A phenylalanine stands out on this target: a broad aromatic ring in a helix near the start of the chain, with a lysine just before it and a tryptophan a few residues on. It belongs to an aspartyl/asparaginyl/proline hydroxylase domain-containing protein from Phytophthora fragariae, and the binder is a 63-residue minibinder. No laboratory measurements enter here; the structures and the binding effects are all computational predictions.

Target sequence: MALLNRKAYKKLKDEATLLIKKFHMRWQPNQWAALKSLPGGEEQDPHRDIPAVEIGKARKKFSEIQAGLIVGLTENPKLVLYPKCFAVADPRRRTEVLLGAGDCVIFRGDVIHSGAAFTELNYRIHCVLTIKGIKWGADATEFAPPPAYKCEFCPFMAPTKLQVSNHKRGCLRNPARAANRARDRDLNEKGKF

Starting binder sequence: MKTRDYLLRIRKLDGETIRVLIRVNEDGEIYRYEIDDNGKILKPYEFSLEDSDDDAITITPEN

The two are predicted to dock like this:
Amino acid sequence: MALLNRKAYKKLKDEATLLIKKFHMRWQPNQWAALKSLPGGEEQDPHRDIPAVEIGKARKKFSEIQAGLIVGLTENPKLVLYPKCFAVADPRRRTEVLLGAGDCVIFRGDVIHSGAAFTELNYRIHCVLTIKGIKWGADATEFAPPPAYKCEFCPFMAPTKLQVSNHKRGCLRNPARAANRARDRDLNEKGKF
Amino acid sequence: MKTRDYLLRIRKLDGETIRVLIRVNEDGEIYRYEIDDNGKILKPYEFSLEDSDDDAITITPEN
């Protein structure tokens, strides 16, 4: 018995399920959790709840994608999302998705996300929207690997040396930044012909 | 079975919102429409996270 008594919790799950079925019939809510966050807690490490192999099966067999669902129960629930990040959580893409009480967010099953930290007591429910006909593996959370390489001028990190090298060209703390931008402008102007 | 209408406000990651009508007819068939502020049907609504520029949507039921 977390935030809600069993009867109220079941009712919320049933109502969310009815909404989801009207919205998209192939999604099946699974692995429900009631979540309570105390003020001052830490943001979760970035992760994906659905393994890449299961994502591939849903695409191949049904042209579908699994998803995550969060329903806010109190004011100002939120989800941390890394849009267009499907393997490594790029800190520059970190985005907070804000909800009102009674709102929900549906997010792609392969996109990297985190449970947010809250400044106030927060309650929400969460489930995975699985695809009918695709088996679901228990305990499937895949944490995004940490960036392995660091910019020598700023805290930027990335999983490959090439990504860090590309960042360094435009890094605000890079002493060569102005010269790099001038060369890029010169090449672009010459190419306009 | 009676026709049932469900109204949703959908918000994209960039902050843009649209209103969506989900209509379930007497045979249980589900139709989805984008509507304006007065409830006038604008066009069919086609939902797809795979084909969208957005990786997430926020849904607020209005009825």

The phenylalanine is target Phe23, with Leu19 and Lys22 beside it and Trp27 further along. Next to this greasy patch runs a target strand, Gly102 to Arg108, and around it sit basic residues: Arg59, Lys84 and Arg108. In the starting model, binder Leu8, Ile10, Ile22, Tyr45, Phe47, Ile57 and Ile59 all pack against Phe23. Binder Ile57 and Ile59 also pair backbone to backbone with target Ile106 and Cys104, while binder Glu50 and Asp55 bring negative charge to the basic residues. Each step below makes its mutations on the running best.

Step 1 makes the mutations L8Q, in the binder's first strand, and L49Y, in the loop before its last strand. Predicted affinity decreases sharply, and the running best stays the starting design. Leu8 had packed on target Leu19 and Phe23, and Leu49 on Trp27 and Arg108. The new pair gives no pose that can be trusted, so neither replacement has contacts to read. A polar glutamine probably suits the greasy patch less well than leucine, but the two mutations can't be separated.

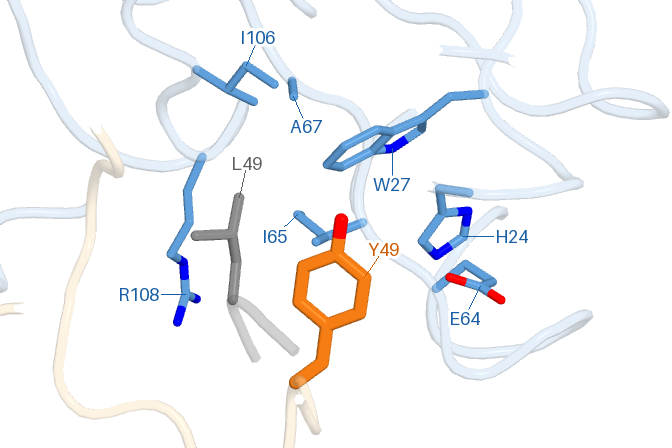
Close-up of L49Y, old side chain gray, new one orange and target residues blue, including Trp27, Ala67, Ile106 and Arg108. Here and below, any dashes link polar atoms that lie close in one sampled model; the text counts only contacts that most of the models share.

Step 2 combines I30V, in the third strand, with D55R, in the loop leading to the last strand. The result is a poorer predicted binder, and it is set aside. Val30 packs on target Lys22, which Ile30 only grazed. Asp55 had formed salt bridges with Lys84 and Arg108 and a side-chain hydrogen bond to the backbone of Lys84. Arg55 loses these, though its backbone still pairs with Arg108. The likely cost is a positive charge placed close to another one.

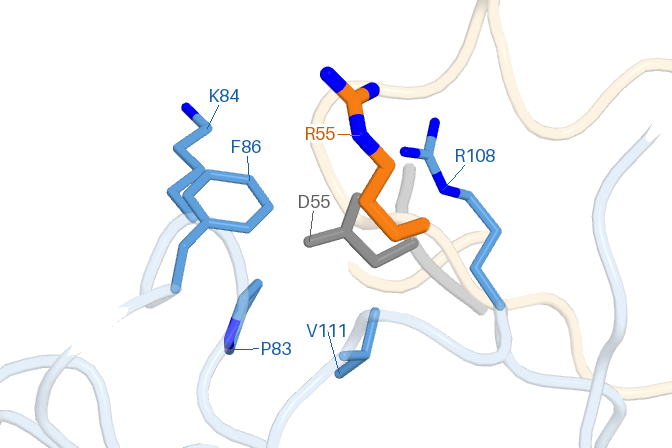
Close-up of D55R with target residues Pro83, Lys84, Phe86, Arg108 and Val111.

Step 3 tries I22T, in the second strand, and I57N, in the last. Computed binding goes down by a large margin, so the starting design remains the running best. Ile22 had packed on target Lys22 and Phe23; Thr22 has only a faint contact with Lys22. Asn57 keeps the backbone pairing with Ile106 but loses the packing on Phe23. Both mutations swap a greasy side chain for a smaller or more polar one, which may explain the drop, though not how it divides between them.

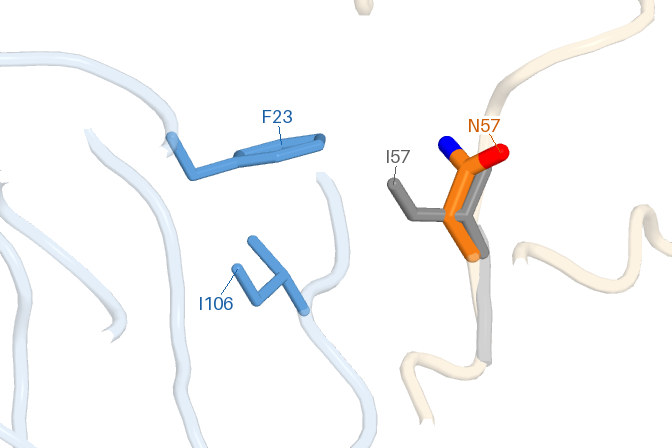
Close-up of I57N with target residues Phe23 and Ile106.

Step 4 brings in I22M, in the second strand, and E50D, in the loop. This pair is a better predicted binder and becomes the running best. Met22 still packs on target Lys22 and Phe23, as Ile22 did. Glu50 had a salt bridge with Arg59; Asp50 instead makes a backbone hydrogen bond to Arg108, while its neighbor Asp51 gains salt bridges with both arginines. Keeping a greasy side chain at 22 and negative charge near the arginines is consistent with the gain, but the step can't say which mutation matters more.

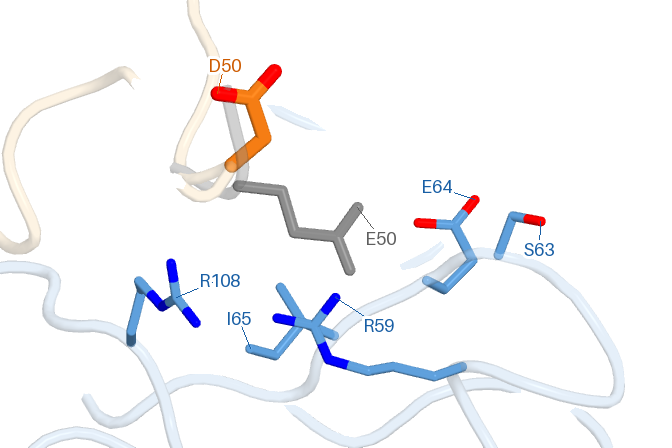
Close-up of E50D with target residues Arg59, Ser63, Glu64, Ile65 and Arg108.

Step 5 puts L8F in the first strand and F47K in the loop. The predicted effect is negative, and the step 4 design is kept. Phe8 holds on to target Leu19 but no longer packs on Phe23. Lys47 gives up Phe23 and Trp27, packing on His24 and forming a salt bridge with Glu64. Elsewhere, Arg32 adds a hydrogen bond to the backbone of Phe23, and Leu49 reaches Ile106. One new salt bridge seems not to repay the lost greasy contact.

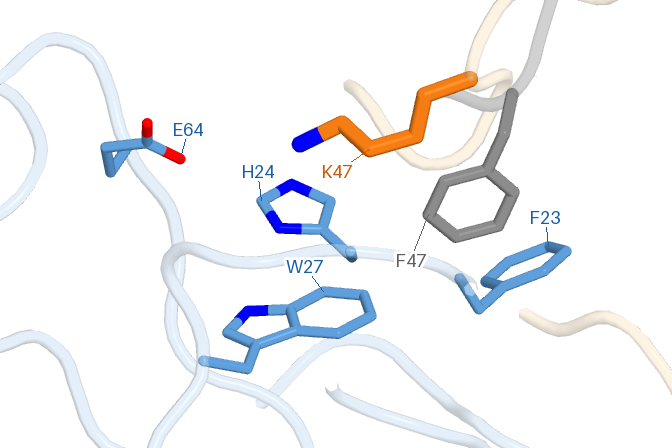
Close-up of F47K with target residues Phe23, His24, Trp27 and Glu64.

Step 6 replaces two arginines with tyrosines: R11Y in the first strand and R32Y in the third. Predicted affinity falls steeply, and the running best is unchanged. Each arginine side chain had a hydrogen bond to the target's backbone, Arg11 at Leu98 and Arg32 at Lys22. The double mutant has no reliable pose, so its contacts explain nothing directly. Losing two long, charged side chains that hold backbone may be the reason.

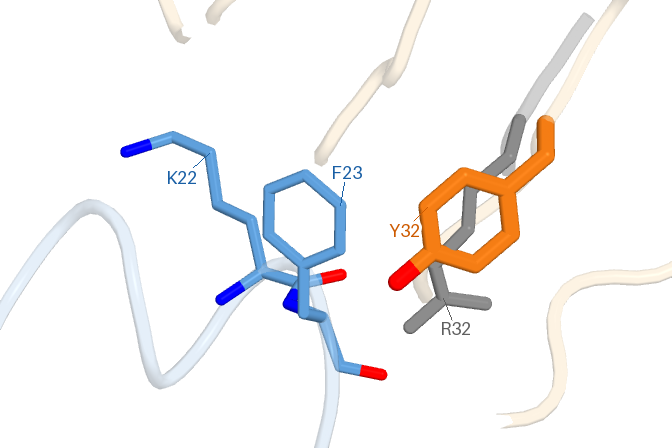
Close-up of R32Y, laid onto the earlier design's pose, with target residues Lys22 and Phe23.

Step 7 pairs R32I, in the third strand, with D55L, in the loop. The design is predicted to bind worse and isn't carried forward. Ile32 packs on target Lys22 and Phe23 but can't replace the arginine's hydrogen bond. Leu55 packs on Pro83, Lys84, Arg108 and Val111 and keeps its backbone pairing with Arg108, yet the salt bridges to Lys84 and Arg108 are gone. Met22 and Ile30 gain some contacts, while Tyr6 and Leu8 lose theirs with the helix. Greasy contact probably doesn't make up for the missing charge and polar bonds.

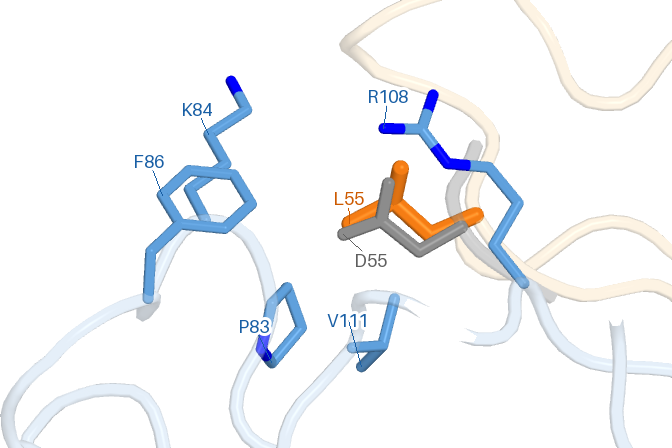
Close-up of D55L with target residues Pro83, Lys84, Phe86, Arg108 and Val111.

Step 8 makes I10L, in the first strand, and L49K, in the loop. Computed binding goes down severely, leaving the step 4 design in place. Ile10 had packed on target Phe23, and Leu49 on Trp27 and Arg108, with a backbone hydrogen bond to Arg108. Neither new residue holds a lasting contact, and Leu8 and Asp51 lose some of theirs as well. I10L is a mild change on paper, so the lysine, which would bring positive charge toward Arg108, is the likelier problem, though this isn't isolated.

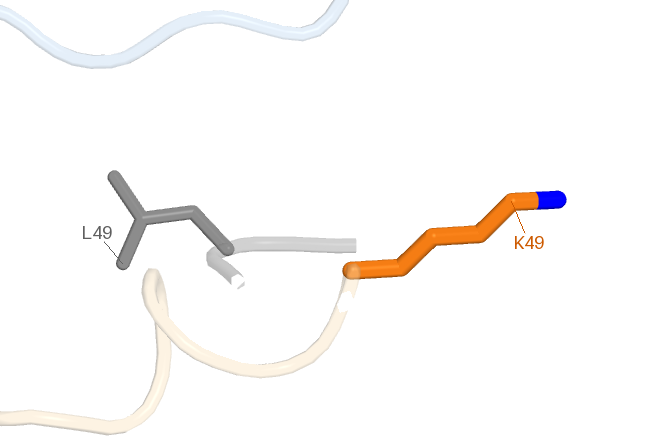
Close-up of L49K, with the old binder laid onto the new pose and no target residue close enough to be drawn.

Step 9 tests L8K, in the first strand, with D51I, in the loop. It is a far poorer predicted binder, and the running best stands. Lys8 hardly meets target Leu19 and loses Phe23. Ile51 has only slight contact with Arg108, where Asp51 had salt bridges with Arg59 and Arg108 and a backbone hydrogen bond to Lys84. Charge has arrived at a greasy spot and left a basic one, a plausible double penalty.

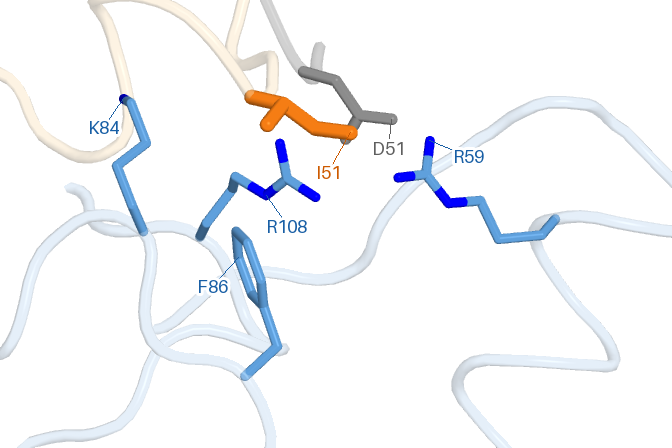
Close-up of D51I with target residues Arg59, Lys84, Phe86 and Arg108.

Step 10 joins R11L, in the first strand, to D51R, in the loop. Again predicted affinity decreases greatly, and the mutations are dropped. Leu11 only grazes target Leu81, Thr95 and Val97, without the arginine's hydrogen bond to the backbone of Leu98. Arg51 makes a backbone hydrogen bond to Arg108 but has no salt bridge. Nearby, Leu13 loses Leu81 and Asp53 its backbone hydrogen bond to Lys84. Reversing the charge at 51, beside target arginines, probably contributes.

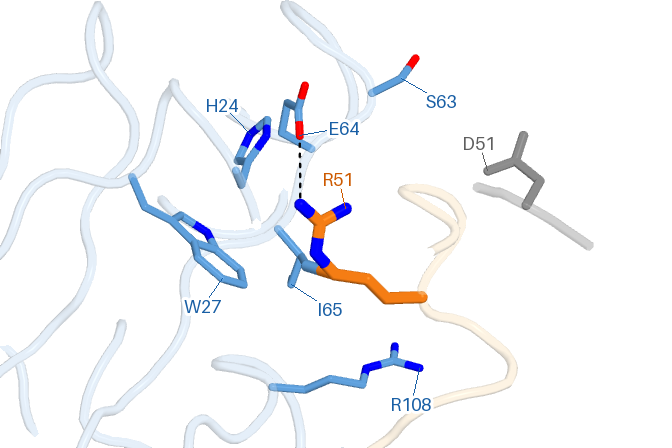
Close-up of D51R, with the old binder laid onto the new pose, and target residues including Trp27, Glu64 and Arg108.

Step 11 introduces L8Y, in the first strand, and I57K, in the last. The predicted effect is positive, and this design becomes the running best. Tyr8 packs on target Leu19, Lys22 and Phe23 and adds a hydrogen bond to Lys22. Lys57 gives up the old packing on Phe23 but keeps the backbone pairing with Ile106. Phe47 and Leu49 now also pack on Ile106, and Leu49 on Phe107, while Asp55 loses its salt bridge with Arg108. An aromatic side chain that is also polar seems well matched to a phenylalanine beside a lysine; whether I57K helps or is merely tolerated stays open.

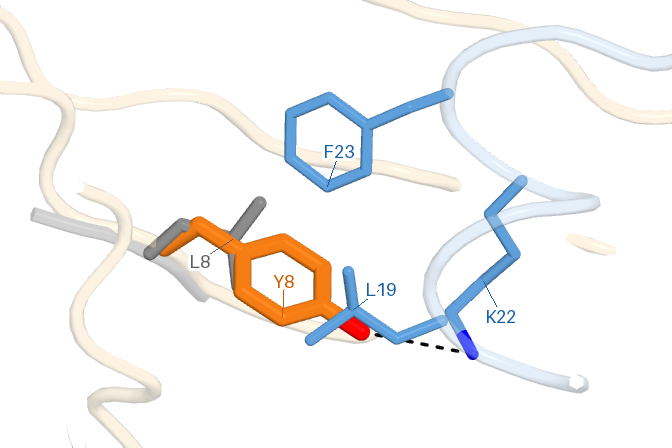
Close-up of L8Y with target residues Leu19, Lys22 and Phe23.

Step 12 places D53Q in the loop and A56E at the start of the last strand. The new design is predicted to bind much worse, so the step 11 design is retained. Gln53 hardly meets target Lys84, where Asp53 had a backbone hydrogen bond. Glu56 packs on Leu81, Val97, Val105 and Phe107, more residues than Ala56 touched. Contact alone therefore doesn't predict the outcome; a charged side chain among greasy neighbors may be costly.

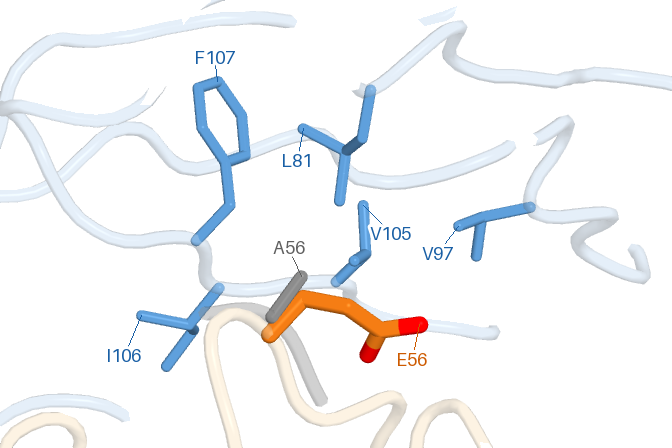
Close-up of A56E with target residues Leu81, Val97, Val105, Ile106 and Phe107.

Step 13 changes two residues of the last strand, K57E and I59T. Computed binding drops heavily, and neither mutation is kept. Lys57 had paired through its backbone with target Ile106. Ile59 had done so with Cys104 while packing on Leu19, Phe23, Cys104 and Ile106. No dependable pose emerges for the pair. Threonine is smaller and more polar than isoleucine, a likely handicap at 59, but the part played by K57E can't be told.

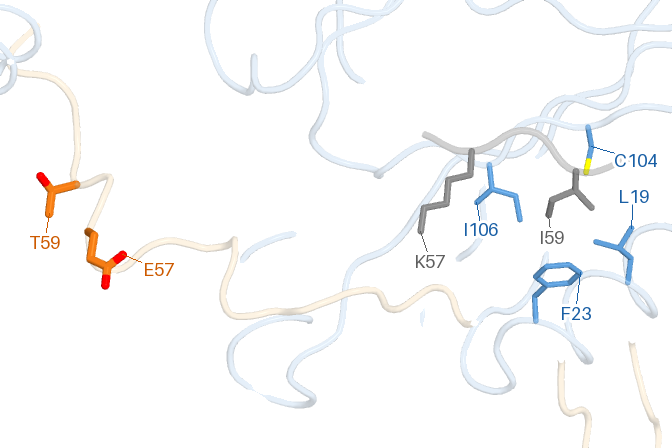
Close-up of I59T and K57E, laid onto the earlier design's pose, with target residues Leu19, Phe23, Cys104 and Ile106.

Step 14 combines Y8R, in the first strand, with L49H, in the loop. The outcome is a much poorer predicted binder, and the running best doesn't move. Tyr8 had its packing on target Leu19, Lys22 and Phe23 and its hydrogen bond to Lys22; Leu49 packed on Trp27, Ile106, Phe107 and Arg108. The model settles on no convincing pose for the replacements. An arginine at 8 would bring positive charge toward Lys22, which may count against it.

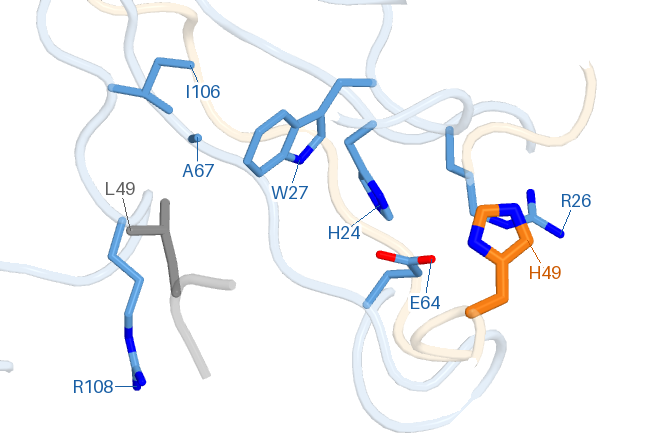
Close-up of L49H, laid onto the earlier design's pose, with target residues including Trp27, Ala67, Ile106 and Arg108.

Step 15 makes Y8F, in the first strand, and D53T, in the loop. Predicted affinity decreases, though less drastically than in the step before, and the step 11 design is kept. Phe8 still packs on target Leu19 and Phe23 but loses both the packing and the hydrogen bond with Lys22. Thr53 retains the backbone hydrogen bond to Lys84. Asp55 regains its salt bridge with Arg108 but loses Phe86, and Ala56 loses Leu81. The missing polar group at 8 is a reasonable suspect, not a proven one.

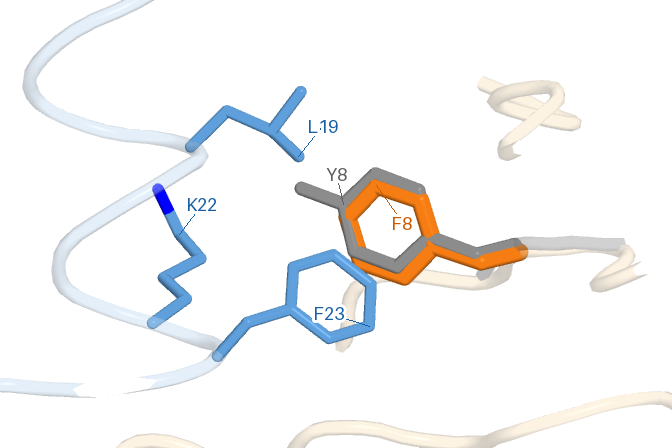
Close-up of Y8F with target residues Leu19, Lys22 and Phe23.

Step 16 installs two larger aromatics, V24W in the second strand and I59Y in the last. The predicted effect is strongly negative, and the design is discarded. Trp24 packs on target Leu18, where Val24 had only grazed Lys22. Tyr59 keeps Phe23, Ile106 and its backbone pairing with Cys104, but no longer packs on Leu19 or Cys104. Tyr8 also loses Phe23, and Phe47 and Leu49 lose Ile106. The added bulk may disturb neighboring contacts.

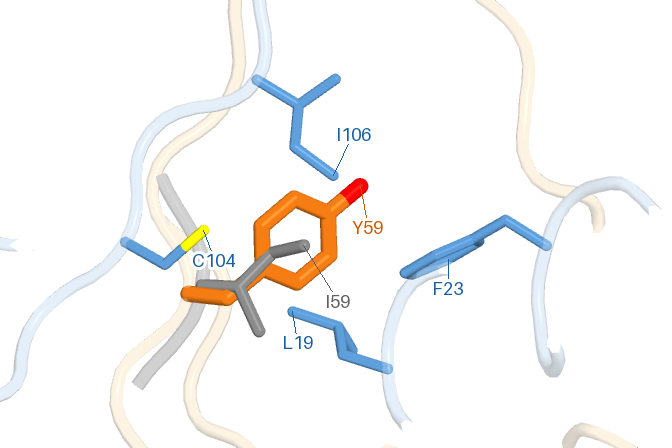
Close-up of I59Y with target residues Leu19, Phe23, Cys104 and Ile106.

Step 17 sets R32Y, in the third strand, alongside F47I, in the loop. Computed binding goes down by a wide margin, and the running best is again unchanged. Tyr32 has hydrogen bonds to the backbone of target Lys22 and Phe23 and packs on both, apparently more than Arg32 offered. Ile47 keeps Phe23 and Trp27 but loses Ile106. Tyr6 loses Lys22, and Tyr8 loses its hydrogen bond and its packing on Phe23. The local gain at 32 doesn't explain the result; the losses around it, and a smaller, non-aromatic side chain at 47, fit better.

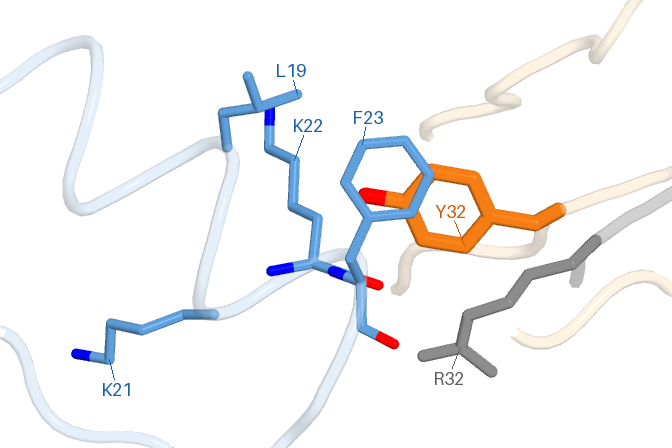
Close-up of R32Y with target residues Leu19, Lys21, Lys22 and Phe23.

The steps end here, and the step 11 design is the overall best. It carries L8Y, I22M, E50D and I57K, and is predicted to bind far better than the starting design.

Final binder sequence: MKTRDYLYRIRKLDGETIRVLMRVNEDGEIYRYEIDDNGKILKPYEFSLDDSDDDAKTITPEN

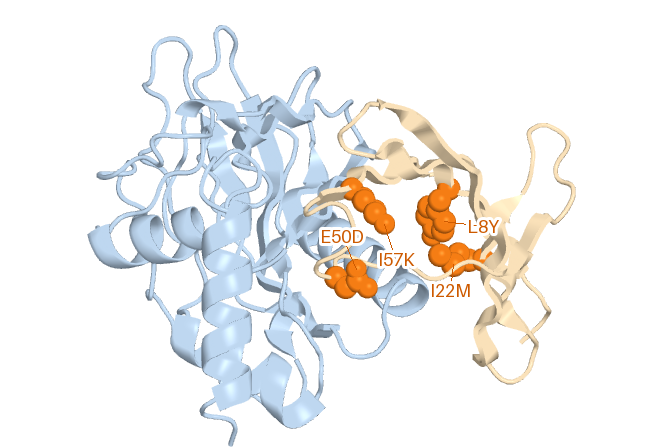
The whole final complex, target pale blue and binder pale orange, with the side chains that differ from the start as orange spheres.

What the predictions favor is a greasy, partly aromatic surface over target Phe23, edged with negative charge. At binder position 8, tyrosine does best: leucine is workable, while phenylalanine, glutamine, lysine and arginine all appear in weaker pairs. Position 22 favors a greasy methionine or isoleucine over threonine. Positions 47 and 49 seem to want phenylalanine and leucine, against Trp27 and the strand ending in Arg108, and position 59 wants isoleucine, since both threonine and tyrosine accompany large losses.

Near target Arg59, Lys84 and Arg108, the predictions favor aspartate at 51 and 55; positive or greasy replacements there always come with a decline. Asp50 belongs to an improving pair. Arginines at 11 and 32, which reach the target's backbone, also look worth keeping. Position 57 is more permissive, because its backbone does the pairing and lysine is accepted, but asparagine and glutamate both sit in failing pairs. Small Ala56 looks safer than glutamate.

The things to avoid are positive charge beside the target's basic residues, polar or charged side chains pushed into the greasy patch, and extra bulk that costs neighboring contacts. Because every step changes two residues at once, these remain lessons about pairs, and each single position deserves its own test.